Target, peptidyl-prolyl cis-trans isomerase-like 4 from Sphingobacteriaceae: MTKLFVVGFPRDMDKTELLELFSLHGLVDLVTVVTDKETDVSLGYGFIHMNDEAGARRAIAALDGAEIDDRKISVRVADNKNAPVAPTPPPVKKKRPRRTF

Starting binder: SEAALRRQYAEMYEQYREMAIENLAREAGLPPEGATEEDLPPEARRLLRKIMRQVREFLEEELEAELSQ

Predicted starting complex, target first:
Amino acid sequence: MTKLFVVGFPRDMDKTELLELFSLHGLVDLVTVVTDKETDVSLGYGFIHMNDEAGARRAIAALDGAEIDDRKISVRVADNKNAPVAPTPPPVKKKRPRRTF
Amino acid sequence: SEAALRRQYAEMYEQYREMAIENLAREAGLPPEGATEEDLPPEARRLLRKIMRQVREFLEEELEAELSQ
């Protein structure tokens, strides 16, 4: 299991959207969104636990430095050594489609 | 290797704090590389404290679960 920290995503992005996004890259075991405890509003920070390291590396390569709704996000593995030498993240610009159900 | 596990979690906390500071600096229009908490405007520093309190709580729960096995 690989633990990821995700930073800077849009505040209206919820657990389901994060789960869908990271599931493109591998099996996700846990999604936790950091919220303001008084209001339950997302702060745009979260933890993702992925089942395998390969899926986590694909997620980092695809998402670290990406833009979602004009917000740049960061994704890094929780490592007890130097942060992995992140290759310069590919500049990915995505407009998140609005969810209309 | 309880001491090693606690040290690993302390390092994770520091990495997450650095990531949070960089993001808050970017949102404030400051250079994110090398930013420190003192560089942040007061509103961003308050937000950092809210974020890091919850980060610490999460990491402490994870650490306790690992220590309990």

All structures and outcomes here are computed predictions, with no binding measured.

## Mutant 1: Y16F

The substitution modeled is Y16F, and it appears to enhance binding. In binder helix 1, Y16 lies against target F5, F47 and A78. F16 keeps F5 and F47 and trades A78 for V7 and Y45, while binder M12 and Q15 also reach F5. Without its hydroxyl, the ring probably sits more easily on this hydrophobic patch of the target's strands. Y16F enters the parent sequence.

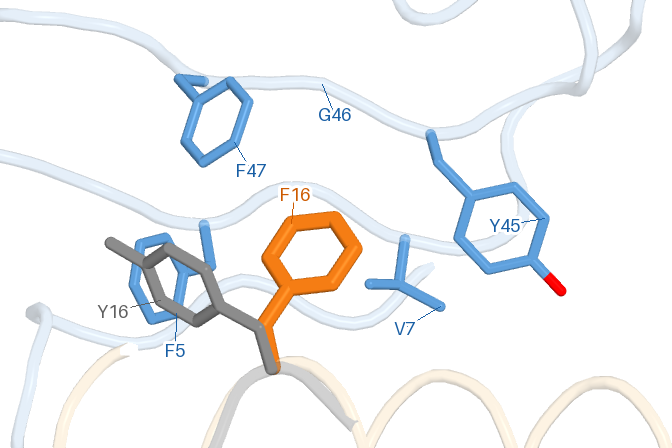
Y16F by target F5, V7, Y45 and F47, with the old binder superimposed on the new pose (old side chain gray, new orange, target residues blue). Each close-up shows one of several predicted models, with close polar atoms joined by dashes; the text follows the consensus of the predictions, so the two can differ.

## Mutant 2: E64M

Computationally, the binder carrying E64M binds comparably to the parent sequence. Neither side chain at this helix 2 position keeps a steady hold on the target. Binder F58 picks up target V34 to no evident benefit, and E64 stays.

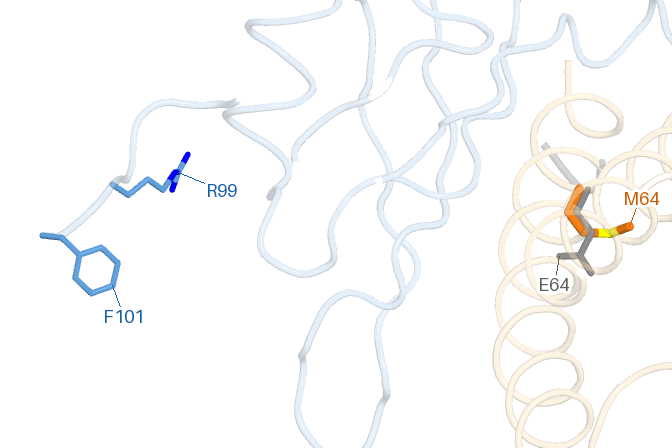
E64M, shown with target R99 and F101.

## Mutant 3: E64L

In predicted binding, the E64L variant is essentially unchanged. Leucine also finds no lasting partner, so a hydrophobic side chain seems to have nothing to bury against here. It is not kept.

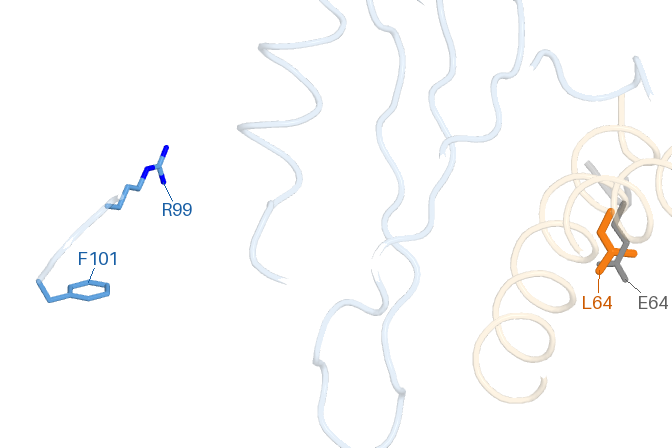
E64L, shown with target R99 and F101.

## Mutant 4: E66D

Modeling E66D appears to leave binding unaffected. E66, near the end of helix 2, forms a salt bridge with target K3, which the shorter aspartate only grazes. Binder Q15 also loses target A78. The bridge seems dispensable, though the parent sequence retains it.

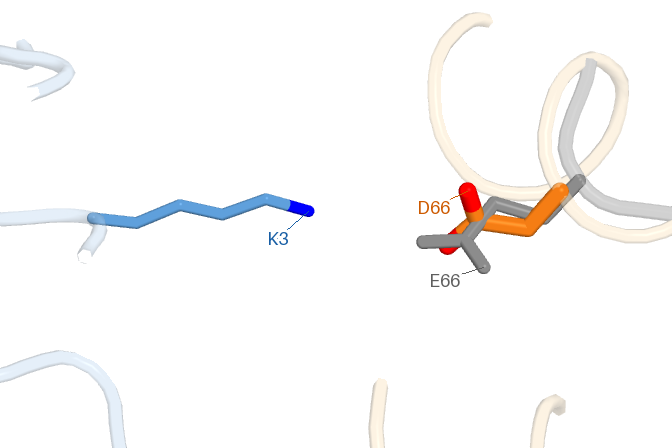
E66D by target K3, with the old binder superimposed on the new pose.

## Mutant 5: Q15E + Q54N + E66Q

With Q15E + Q54N + E66Q, computed binding compares unfavorably with the parent sequence. In helix 1, E15 keeps target F5 but loses A78 and the hydrogen bonds to the V77 and D79 backbone; a carboxylate cannot donate them as an amide can. In helix 2, N54 retains target V34 and the T35 backbone bond but falls short of K37, and neutral Q66 gives up the K3 bridge. New bridges from binder E22 and E27 to target R76 and R11 apparently fail to compensate. No single cause can be assigned, and the set is dropped.

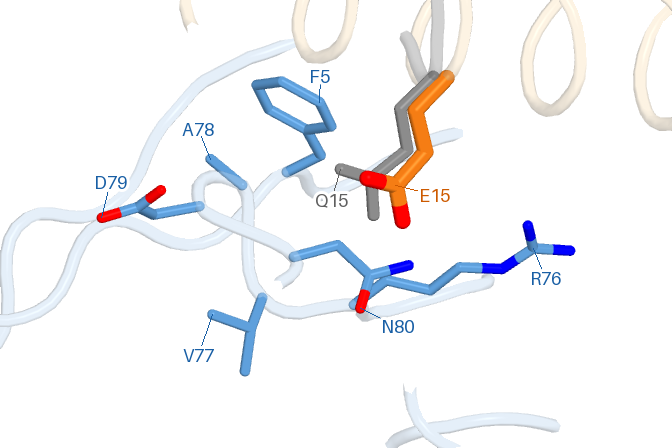
Q15E by target F5 and R76 through N80.

## Mutant 6: L5D + E11R + R26Q

The L5D + E11R + R26Q variant is predicted to bind much as before. All lie in helix 1, where position 5 has no steady target contact either way. Binder R11 turns a repulsion with target D79 into a salt bridge, but brings its charge near K81. Q26 still rests on target K72, without arginine's like charge. These electrostatic changes may cancel or simply matter little. None is kept.

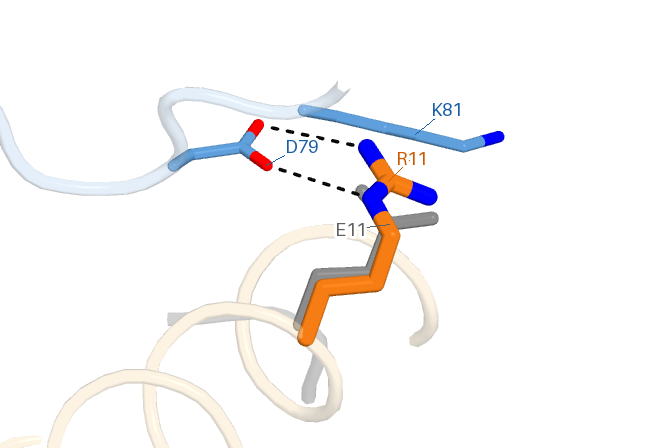
E11R by target D79 and K81.

## Mutant 7: F16L + R26W + A65I

In the model, F16L + R26W + A65I appears to impair binding severely. L16 retains target F5 and F47 but loses V7 and Y45, and binder M12 and Q15 slip off F5. W26 adds target R71 to its K72 contact, while position 65 remains without a steady partner. Loss of the ring at 16 is the likeliest cause, though it is not isolated. The parent sequence stands.

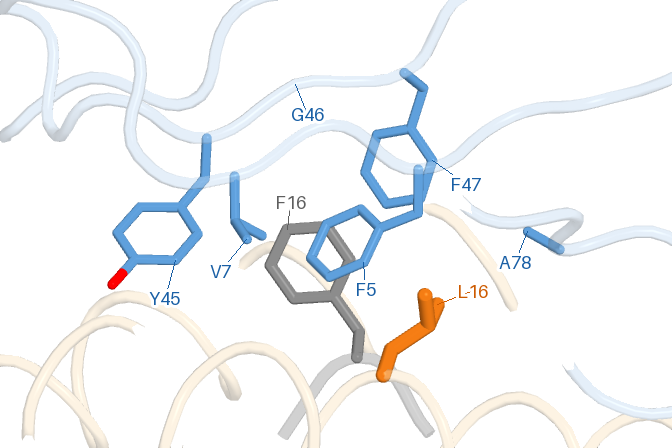
F16L by target F5, V7, Y45, F47 and A78.

## Mutant 8: Q54I

Computationally, Q54I binds on a par with the parent sequence. Q54 lies along target V34, T35 and K37 and hydrogen-bonds to the T35 backbone, whereas isoleucine touches only V34. Hydrophobic packing, or a bridge gained between binder E22 and target R76, may offset the loss. It is not adopted.

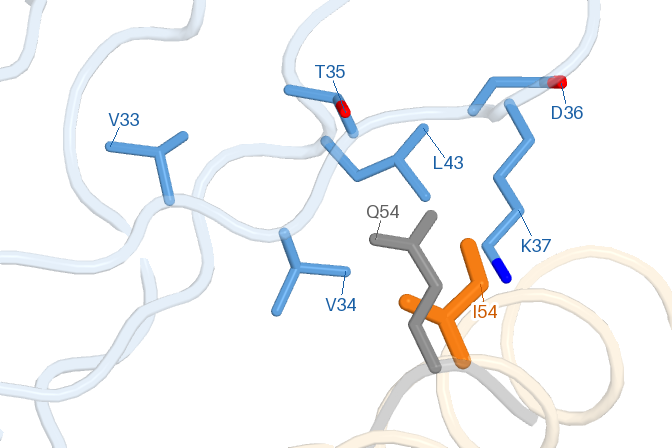
Q54I by target V33 through K37 and L43.

## Mutant 9: L5K + F16Q + L59I

For L5K + F16Q + L59I, predicted binding is greatly impaired. Binder positions 5 and 59 make no steady target contact before or after. Q16, like leucine, loses target V7 and Y45, and it puts a polar amide on a hydrophobic surface. Binder Q15 also leaves target F5 and A78. This again implicates position 16 without isolating it, and the set is discarded.

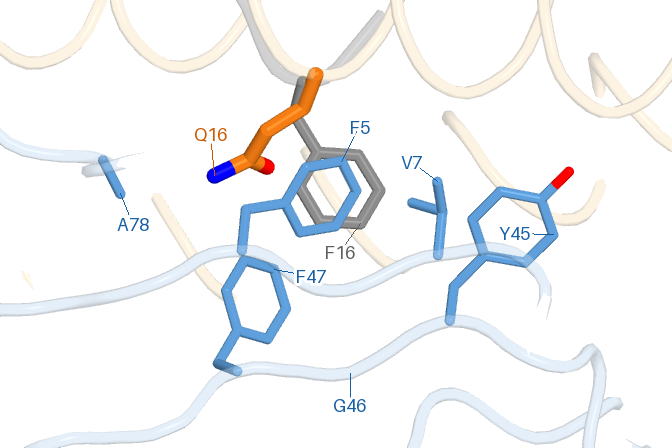
F16Q by target F5, V7, Y45, F47 and A78.

## Mutant 10: Q54Y

Here the model carries Q54Y, which appears to strengthen binding. Tyrosine keeps glutamine's packing on target V34, T35 and K37, extends to T32, and hydrogen-bonds to the backbone of V33 instead of T35. A broad ring with a polar tip plausibly covers this strand and loop better than glutamine or isoleucine. Q54Y joins Y16F in the parent sequence.

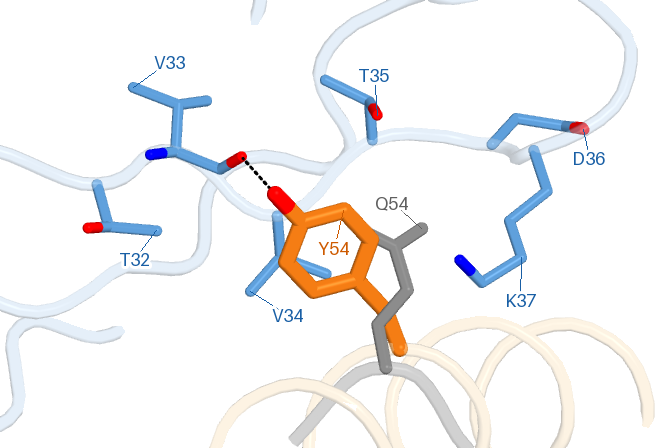
Q54Y by target T32 through K37.

## Mutant 11: E66D

On the updated background, E66D is computed to bind comparably to the parent sequence. Aspartate again falls short of a bridge to target K3. Contacts from binder Q15 to target A78 and binder E62 to target H49 also lapse, at no clear cost. E66 stays.

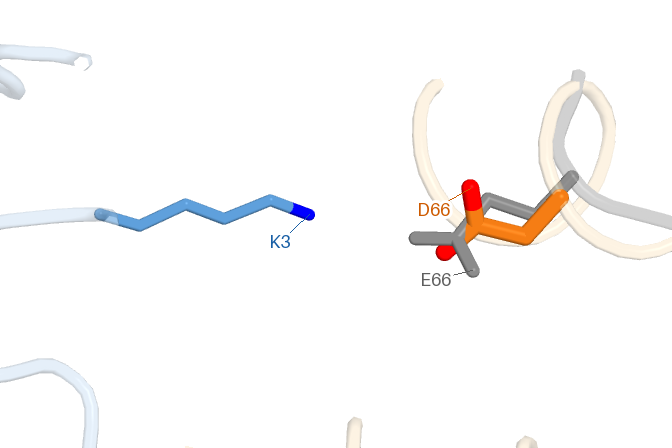
E66D by target K3.

## Mutant 12: L47E + V55A + F58Y

In predicted binding, the L47E + V55A + F58Y variant is improved. Along helix 2, E47 exchanges leucine's packing on target L43 for a salt bridge with target R11. Y58 keeps target T32 and F47 and adds a hydrogen bond to H49, which phenylalanine's ring cannot donate or accept in the same way. A55 largely withdraws from target F47, while binder Y54 gains F47 and leaves T35, perhaps using the vacated space. The gain belongs to the set, and all three enter the parent sequence.

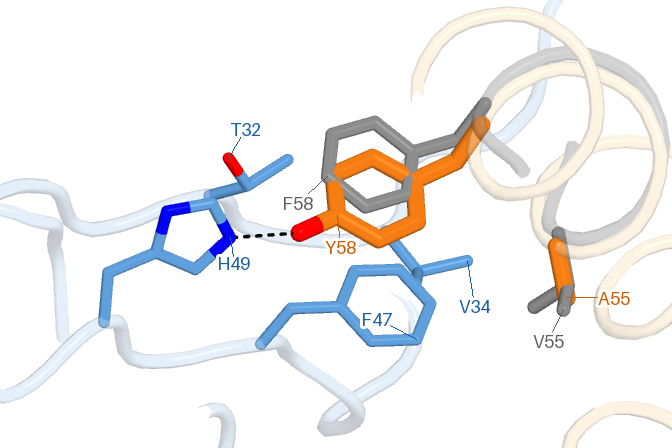
F58Y and V55A by target T32, V34, F47 and H49.

## Mutant 13: Q15D

Modeled next is Q15D, with no apparent effect on binding. Q15 packs against target F5 and A78 and hydrogen-bonds to the backbone of V77, D79 and N80. Aspartate only brushes F5 and N80, and binder M12 loses F5. The contacts do not explain why so much loss is tolerated. Q15 is retained.

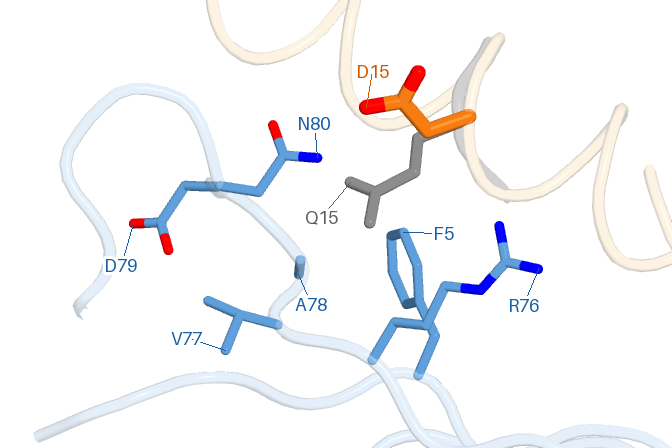
Q15D by target F5 and R76 through N80.

## Mutant 14: Q15N

Computationally, the Q15N binder roughly matches the parent sequence. The shorter amide still touches target F5 and bonds to the backbone of V77 and A78. Taken with Q15D, this suggests that glutamine's particular network is not essential. The parent sequence is unchanged.

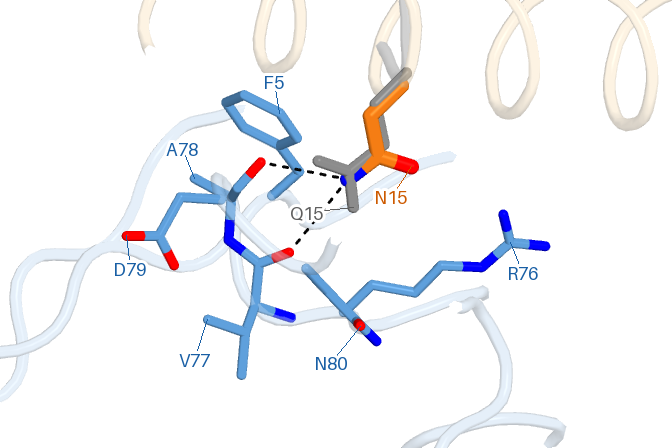
Q15N by target F5 and R76 through N80.

## Mutant 15: E27R

For E27R, predicted binding is about the same. This helix 1 substitution replaces a salt bridge to target R71 with a positive charge near both R11 and R71. No clear penalty follows, possibly because these flexible side chains are well solvated. It is not carried forward.

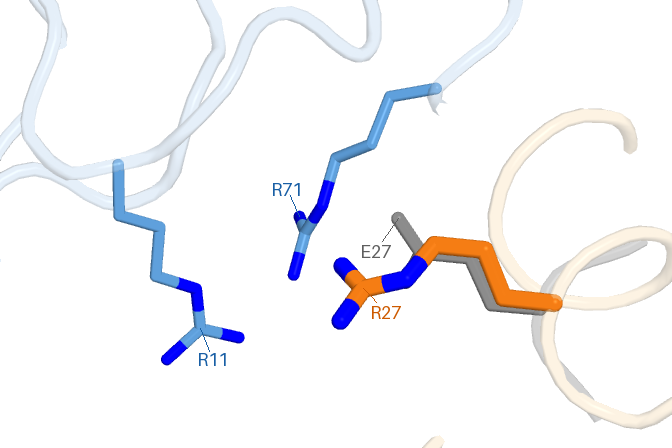
E27R by target R11 and R71.

## Mutant 16: M19F + N23E + Y54Q

When M19F + N23E + Y54Q is modeled, binding appears sharply impaired. In helix 1, F19 keeps methionine's contacts with target F5, V7, S74 and R76 and adds V75. E23 gains target G8 and an R71 bridge but loses the hydrogen bond to Y45. Q54 gives up target T32, F47 and the V33 backbone bond, and binder F16 loses V7. Reversing the favorable Q54Y probably contributes, and bulk at 19 or charge at 23 may disturb packing around F16. The set is dropped.

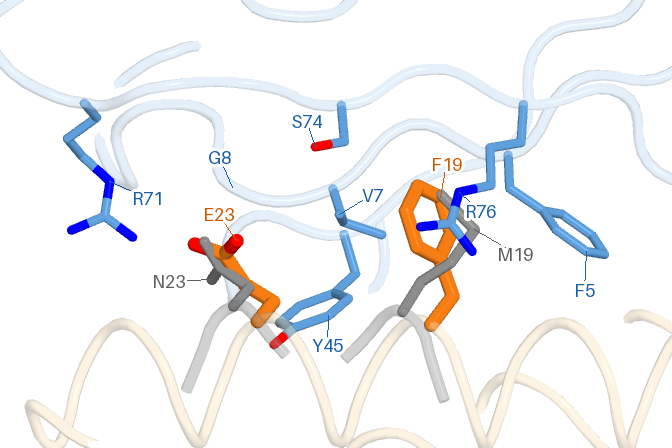
M19F and N23E by target F5, V7, G8, Y45, R71, S74 and R76.

## What the predictions favor

The best design is mutant 12, which carries Y16F + L47E + Q54Y + V55A + F58Y. It is predicted to bind far better than the starting binder, with a confidently modeled interface.

Its sequence: SEAALRRQYAEMYEQFREMAIENLAREAGLPPEGATEEDLPPEARRELRKIMRYAREYLEEELEAELSQ

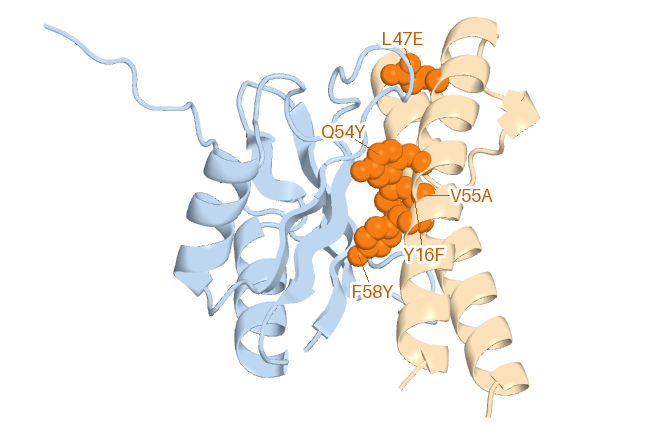
The final complex, with the target pale blue, the binder pale orange and side chains that differ from the start as orange spheres.

The predictions favor a binder that covers target F5, V7, Y45 and F47 with hydrophobic side chains. Phenylalanine at binder position 16 is central, flanked by M12, M19, A20 and I51, with N23 hydrogen-bonding to target Y45. Helix 2 does best with tyrosine at 54, packing on target T32 and V34 and bonding to the V33 backbone. Tyrosine at 58 toward target H49, alanine at 55 and glutamate at 47 toward target R11 are favored as a group.

The models argue against a leucine or polar side chain at 16 and against combining F19 and E23 with the loss of Y54, although that evidence comes from multiple substitutions. They show little to gain from hydrophobic residues at 64, and little sensitivity to the single substitutions at 15, 27 and 66, even when salt bridges or hydrogen bonds disappear.